# A minibinder at the surface of RlpA

We began with a helical minibinder of 81 residues, set against the bacterial endolytic peptidoglycan transglycosylase RlpA.

The target sequence: MAPLVKQLDSEPPAKPDSSKVVKVLTGEASYYADSLHGRRTASGELYDKNKLTAAHRTLPFGTRARVTYLKTGKSVEVVINDRGPYHKKRIIDLSRKAAKKIGLIRAGHGKVKVEILE

The starting binder: QKDYEDVASIILMLGKGGLIKTQIRNFIEENGLTDKDLKKVIKVLKELMKDAKKNGDIELYELVKKHLKIVIKEYKRVKAQ

Computed backbone of the complex, before any changes:
């Protein structure tokens, strides 16, 4: 019996982004506490702090979004696979890896631009 | 200094796929939340429930209602210790 998926590569190279930005949101972001690693998300997937994912209250699961931390100007693309946050001021909670890529870890939270990609 | 809006948000994200009581209890223990902390979390959850009702957000209202019941039981358990 052959394995369902076998992958020898570490990460594929970044591809040119031809996606259209169909909506822009602005608000506060934070990221998941490490204690949530391995817990089930609303999509049924497990939260993996090492993947580029995020929680949003209403965006469809599978939505691609580019999140830019306004303080650093750094961006990361995430896939929405969870619901939340349920904090009045926050619009998105990032995986730890996504937050690290945009320099959000030390601040814990901050203003972001969220570009919905199609 | 704890951010009780953040704690409430995390609690509301727990229990997807079942085992909500177990996940909330584990979270409380892992983070050393006291009865005083839980009382503040309850206040935040009640405010969220009121806002959800005002805004017609039925899904959020039911989510908060379900979690709030469990947090209240946990508050009473922790307070009795």
């Amino acid at each position: 019996m052959a394995p369902l998926v076998k992958q020898l590569d570490s990460e594929p190279p970044a591809k040119p982004d031809s996606s259209k930005v169909v909506k822009v949101l602005t608000g506060e972001a934070s990221y998941y506490a490490d204690s949530l690693h391995g817990r089930r998300t609303a999509s049924g997937e497990l939260y993996d702090k090492n993947k580029l994912t995020a929680a949003h209250r209403t965006l469809p699961f599978g939505t691609r979004a580019r999140v830019t931390y306004l303080k650093t100007g750094k961006s990361v693309e995430v896939v929405i696979n969870d619901r939340g946050p349920y904090h009045k001021k926050r619009i998105i909670d990032l995986s730890r890896k996504a937050a690290k890529k945009i320099g959000l870890i030390r601040a814990g939270h901050g203003k972001v631009k969220v570009e919905i990609l199609e | 200094q704890k951010d009780y809006e953040d704690v409430a948000s995390i609690i509301l994200m727990l229990g997807k796929g079942g085992l909500i009581k177990t996940q909330i209890r584990n979270f409380i223990e892992e983070n050393g939340l006291t009865d005083k902390d839980l009382k503040k979390v309850i206040k935040v959850l009640k405010e969220l429930m009121k806002d959800a009702k005002k805004n017609g957000d039925i899904e959020l209202y039911e989510l908060v209602k379900k979690h709030l019941k469990i947090v209240i039981k946990e508050y009473k358990r922790v307070k009795a210790q």

Every structure and outcome here was computed, and none was tested at the bench.

Helix 1 of the binder lay along target Y32, L36, Y86, H87 and R90, and the following loop reached toward target T41, A42 and D82. Target Y86 was a hub, touched by binder S9, L12, M13, L60 and L63. Around it, acidic binder side chains paired with the target's basic ones. Each candidate was compared with the best design so far, the incumbent.

## Helix 1 and the surroundings of target Y86

The first candidate combined E5T and D51E. In helix 1, E5 had hydrogen-bonded to target H87, while D51 in helix 3 had formed a salt bridge with target K88. The pair ranked worse. Both new residues still touched their partners, but the hydrogen bond and salt bridge were gone, and either loss may have mattered.

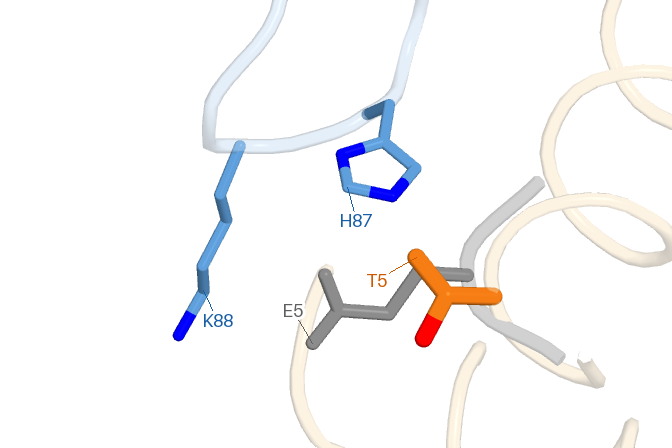
E5T beside target H87 and K88, with the old side chain gray, the new one orange and target residues blue. Here and below, any dashes link polar atoms that lie close in one sampled model; the description keeps to bonds found in a majority of the models.

Next, M13N replaced a helix 1 methionine that rested against target Y32 and Y86. This candidate was predicted to bind far more weakly, and it could not be placed reliably on the target. Asparagine was probably too short to cover those aromatic rings.

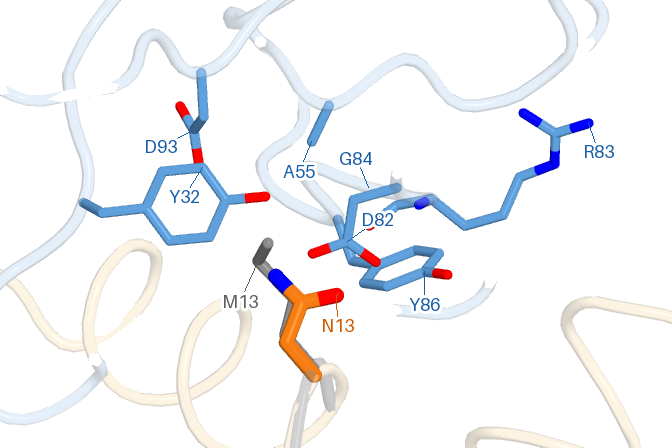
M13N, overlaid on the earlier pose, near target Y32, Y86 and D93.

M13P changed the same methionine, together with L60Y at a helix 4 leucine touching target Y86. The result ranked far worse, with no dependable binding pose. Proline lacks the backbone amide hydrogen that a helix needs, making it a plausible cause, although the bulkier tyrosine could have contributed.

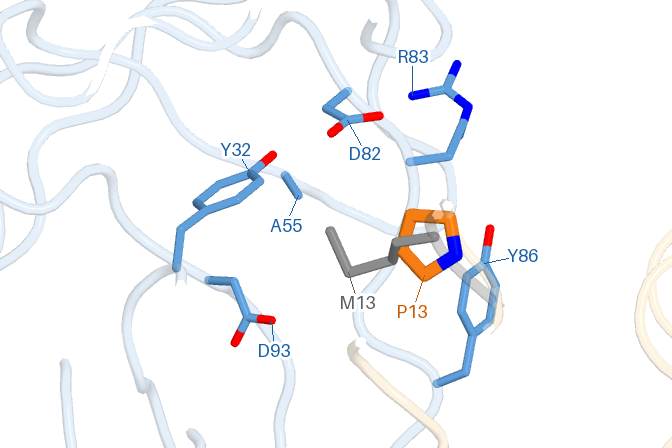
M13P, superimposed on the earlier pose, with target Y32 and Y86.

In the loop, L14D and K16T came together. L14 had leaned on target R39, while K16 had lain across target T41 and A42, paired with D82 and hydrogen-bonded to the R83 backbone. The replacements were expected to reduce affinity. The pose was uncertain, but a short, neutral threonine seemed unlikely to do the lysine's work.

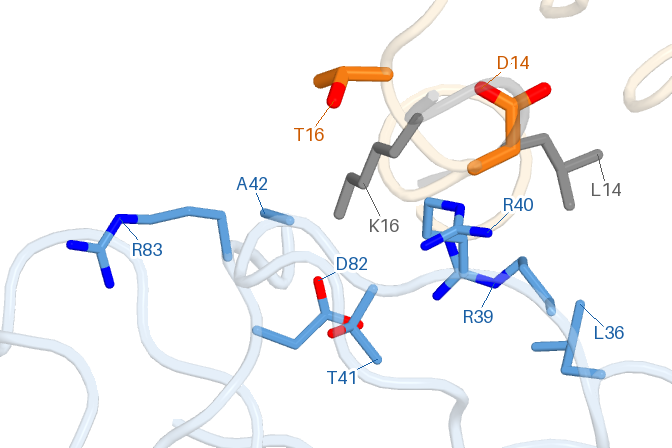
K16T and L14D among target R39, T41, A42, D82 and R83.

L60V alone shortened one of the leucines against target Y86. It ranked worse, and its placement was unresolved. Valine reaches less far and favors helices less than leucine, and either property might explain this.

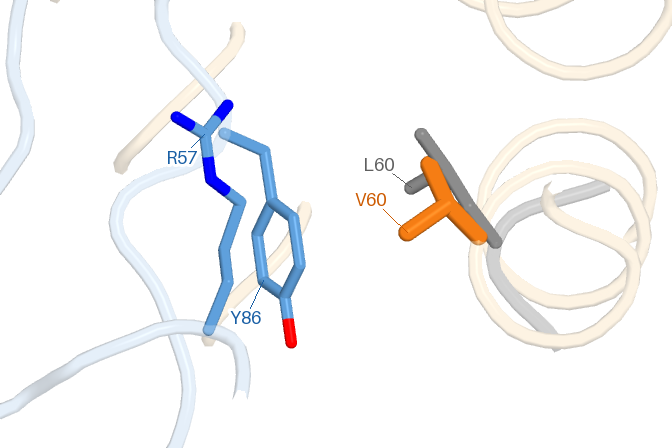
L60V next to target R57 and Y86.

L14F and L63P then replaced leucines that touched target R39 and Y86, respectively. Together they were predicted to be severely damaging. No trustworthy pose emerged. Proline may have distorted helix 4, but its effect could not be separated from that of the phenylalanine.

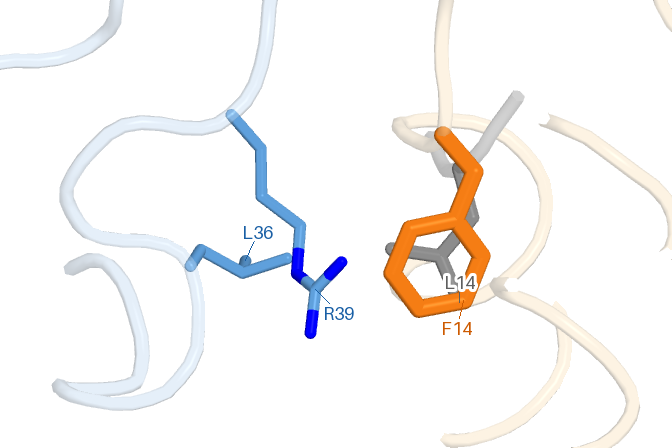
L14F beside target L36 and R39.

## The loops and the charged rim

K16R changed only the loop lysine that paired with target D82. It was predicted to bind more tightly and became the incumbent. Arginine kept the lysine's contacts, rested against target R83 and added a hydrogen bond to target Y86. Binder D3 also gained a hydrogen bond to target H87. The broad guanidinium group probably helped by serving several partners at once.

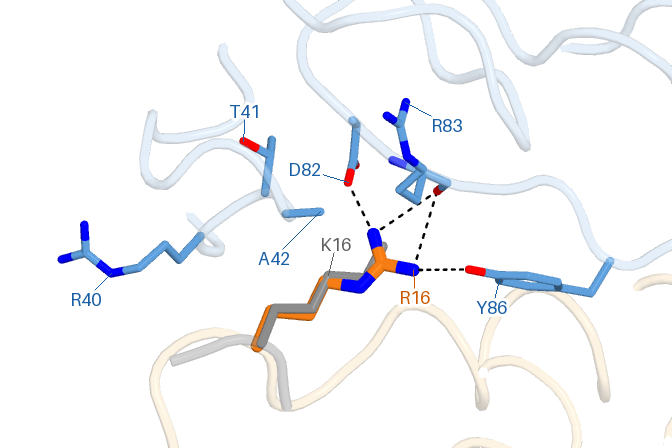
K16R among target T41, A42, D82, R83 and Y86.

On that background, D6E lengthened the acid paired with target R90, and L60Q replaced a leucine touching target Y86. This candidate ranked worse. E6 retained the salt bridge, whereas Q60 only grazed target R57 and Y86. As with valine earlier, a poorer hydrophobic fit at position 60 was a likely cost.

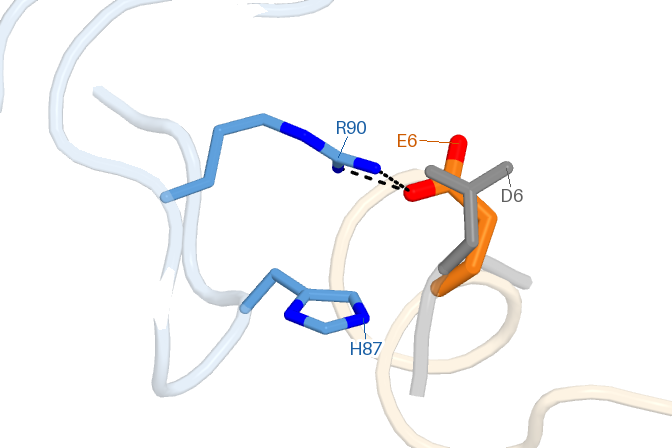
D6E near target H87 and R90.

G17E and D57Y altered two loop positions, a glycine that skimmed target R40 and an aspartate that formed a salt bridge with target R57. Predicted affinity fell sharply, and no pose could be assigned with confidence. The loss of either glycine's backbone freedom or the charge pair could have been responsible.

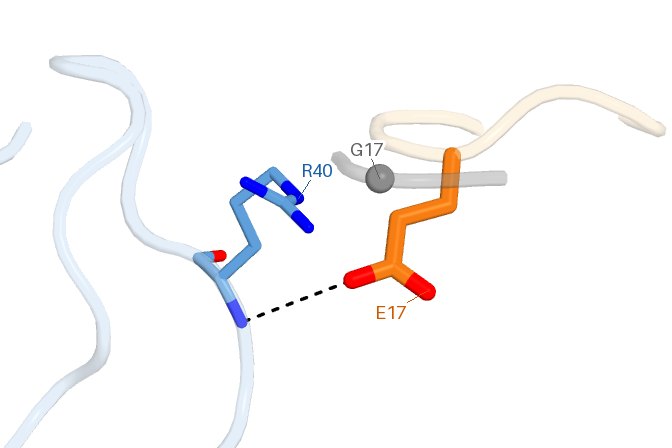
G17E beside target R40.

Back in helix 1, S9D replaced a serine that touched target Y86 and hydrogen-bonded to its backbone. It was predicted to bind more weakly. D9 bonded to target H87 and R90, and further contacts appeared elsewhere, but the backbone bond disappeared, as did binder M13's contact with target Y86. The new interactions apparently did not repay those losses.

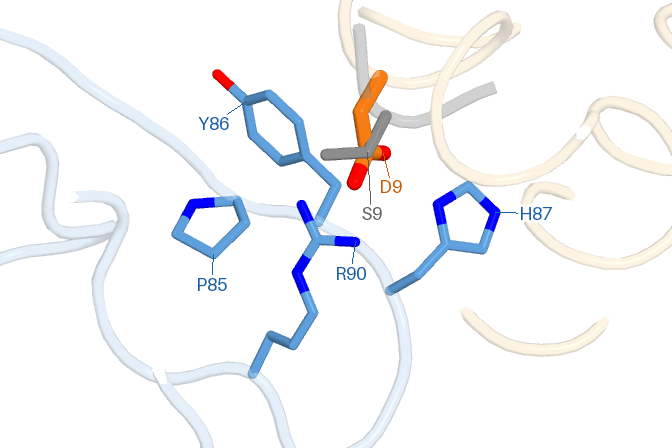
S9D with target P85, Y86, H87 and R90.

D57F, on its own, replaced the binder aspartate paired with target R57. It ranked far worse and gave no reliable pose. Both candidates with an aromatic ring here had now fared badly, suggesting that the aspartate mattered, perhaps for loop shape as well as charge.

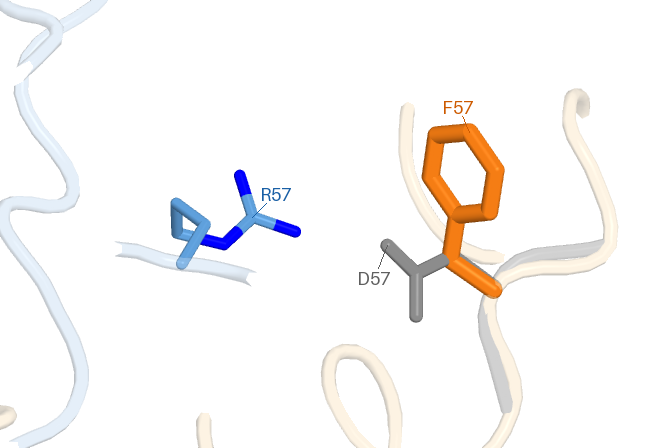
Binder D57F, overlaid on the earlier pose, beside target R57.

## The target face from D93 to R39

S9N and M13K jointly replaced the serine bonded to the backbone of target Y86 and the methionine against target Y32 and Y86. The combination was expected to enhance affinity, and it became the incumbent, retaining R16. N9 preserved the backbone bond, touched target P85 and hydrogen-bonded to target D93. K13 lay along target Y32 and L36 and formed a salt bridge with that same D93. Unlike asparagine at position 13, lysine plausibly offered methionine's reach with a useful charge at its tip, though neither replacement was tried alone.

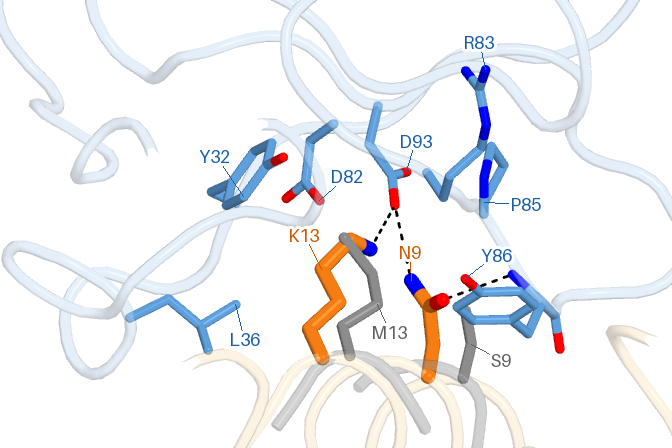
M13K and S9N among target Y32, L36, P85, Y86 and D93.

D3H and L48N changed two marginal contacts: D3 brushed target H87 and R90, and L48 in helix 3 brushed target Y86. The candidate ranked worse. H3 found no lasting partner, and N48 stayed marginal, so the contacts offered little explanation.

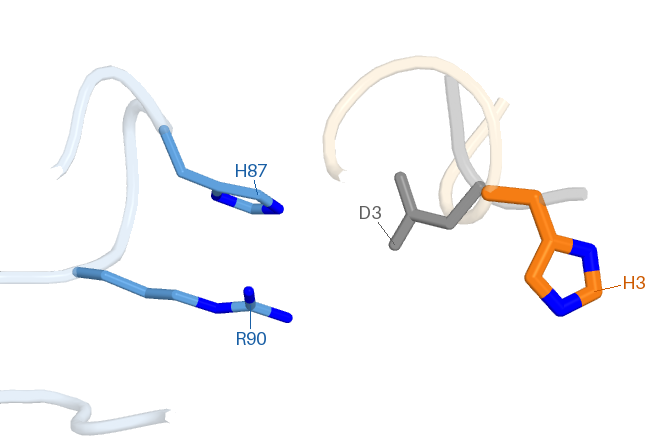
D3H near target H87 and R90.

I10V trimmed an isoleucine touching target A33 and L36, while N26E changed a helix 2 residue with no stable target contact. This pair was predicted to be advantageous, and both replacements were carried forward. V10 still met target L36, and E26 formed a salt bridge with target R39. Binder Q23 also settled against target R39, and binder L60 against target R57. The added charge pair was an appealing explanation, but the valine's share remained unknown.

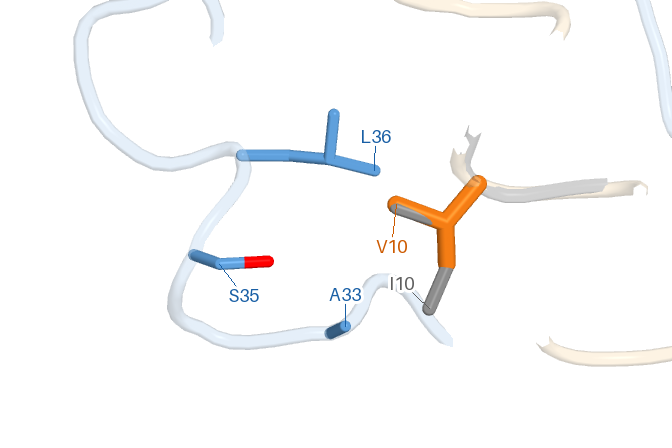
I10V beside target A33, S35 and L36.

D6W and Q23R came next, replacing the aspartate paired with target R90 and the glutamine against target R39. Much weaker binding was predicted. W6 touched target A33 and hydrogen-bonded to the backbone of target Y31, but the salt bridge was lost, and R23 put a positive charge close to target R39. Both changes probably suited this basic rim poorly.

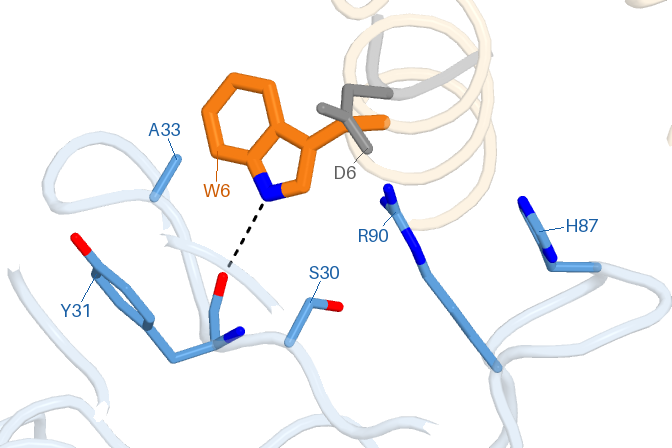
D6W with target Y31, A33, H87 and R90.

## Target Y86 and the nearby aspartates

L12R replaced a helix 1 leucine lying against target Y86. It ranked far worse, leaving the binding pose in doubt. A long, charged side chain probably fitted badly where a compact hydrophobic one had met the tyrosine.

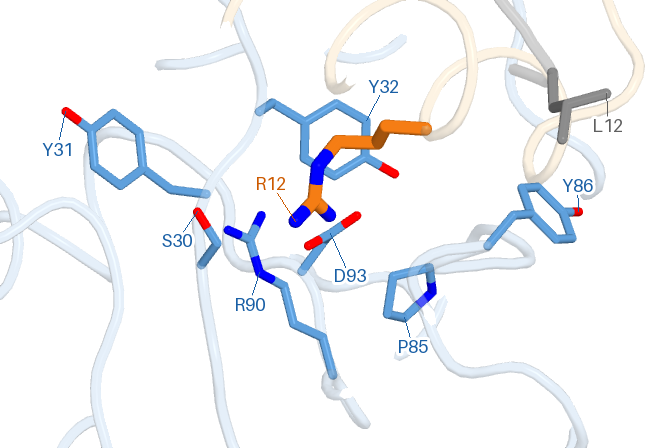
L12R, superimposed on the earlier pose, near target Y32, Y86, R90 and D93.

N9P and E26D changed the asparagine bonded to target Y86 and D93 and the glutamate paired with target R39. They were expected to reduce affinity greatly. The binder shifted, P9 only skimmed target H87, and D26 had no steady partner. Binder E5 and R16 also lost their hydrogen bonds to target H87 and Y86, respectively. Proline likely disturbed helix 1, and the shorter acid may have lacked reach.

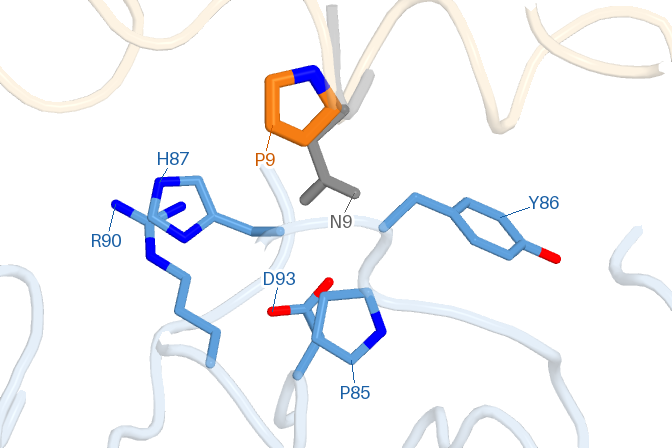
N9P among target P85, Y86, H87 and D93.

N9S and R16K restored two starting residues, at positions where N9 bonded to target Y86 and D93, and R16 to target D82 and Y86. The candidate ranked far worse than the incumbent. S9 kept the backbone bond to target Y86 but missed D93. K16 touched target R40, T41 and A42 without the arginine's salt bridge or hydrogen bond. This agreed with the earlier preference for arginine, although the serine may have shared the cost.

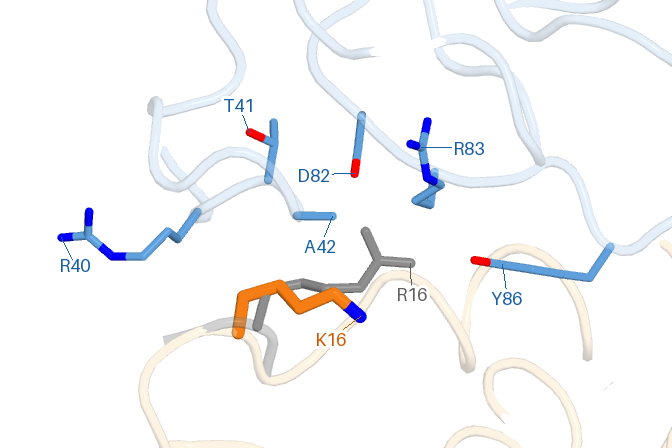
R16K with target R40, T41, A42, D82 and Y86.

## The interface as a whole

The best design carried S9N, I10V, M13K, K16R and N26E. It ranked far better than the start, and its interface was predicted with confidence.

Its sequence: QKDYEDVANVILKLGRGGLIKTQIREFIEENGLTDKDLKKVIKVLKELMKDAKKNGDIELYELVKKHLKIVIKEYKRVKAQ

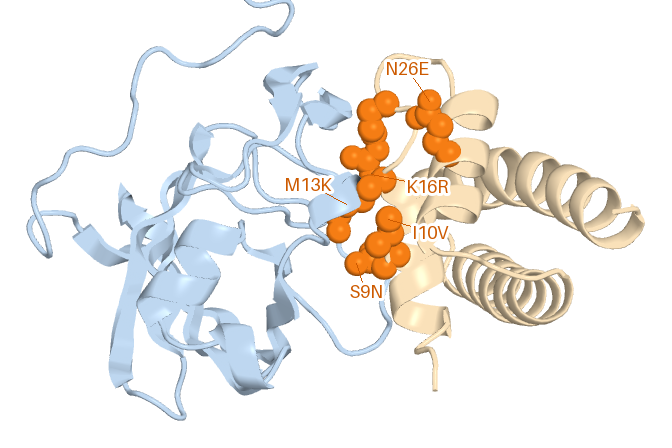
The final complex, with the target pale blue, the binder pale orange and side chains that differ from the start as orange spheres.

So what did this target want from a binder? At the center, the predictions favored leucines at binder positions 12, 60 and 63 around target Y86. Beside them, they favored long, positive side chains reaching the target's aspartates: R16 for D82, the one gain isolated by a single replacement, and K13, accompanied by the hydrogen-bonding N9, for D93. Binder V10 and L14 supplied hydrophobic cover for target L36.

At the rim, the favored design offered acids, with binder D6, E26 and D57 meeting target R90, R39 and R57, and binder E5 bonding to target H87. The predictions argued against short side chains at 13, valine at 60, aspartate at 9, arginine at 12 and aromatic rings at 57. On the less direct evidence of paired replacements, they also disfavored prolines in the contacting helices and positive charge beside target R39.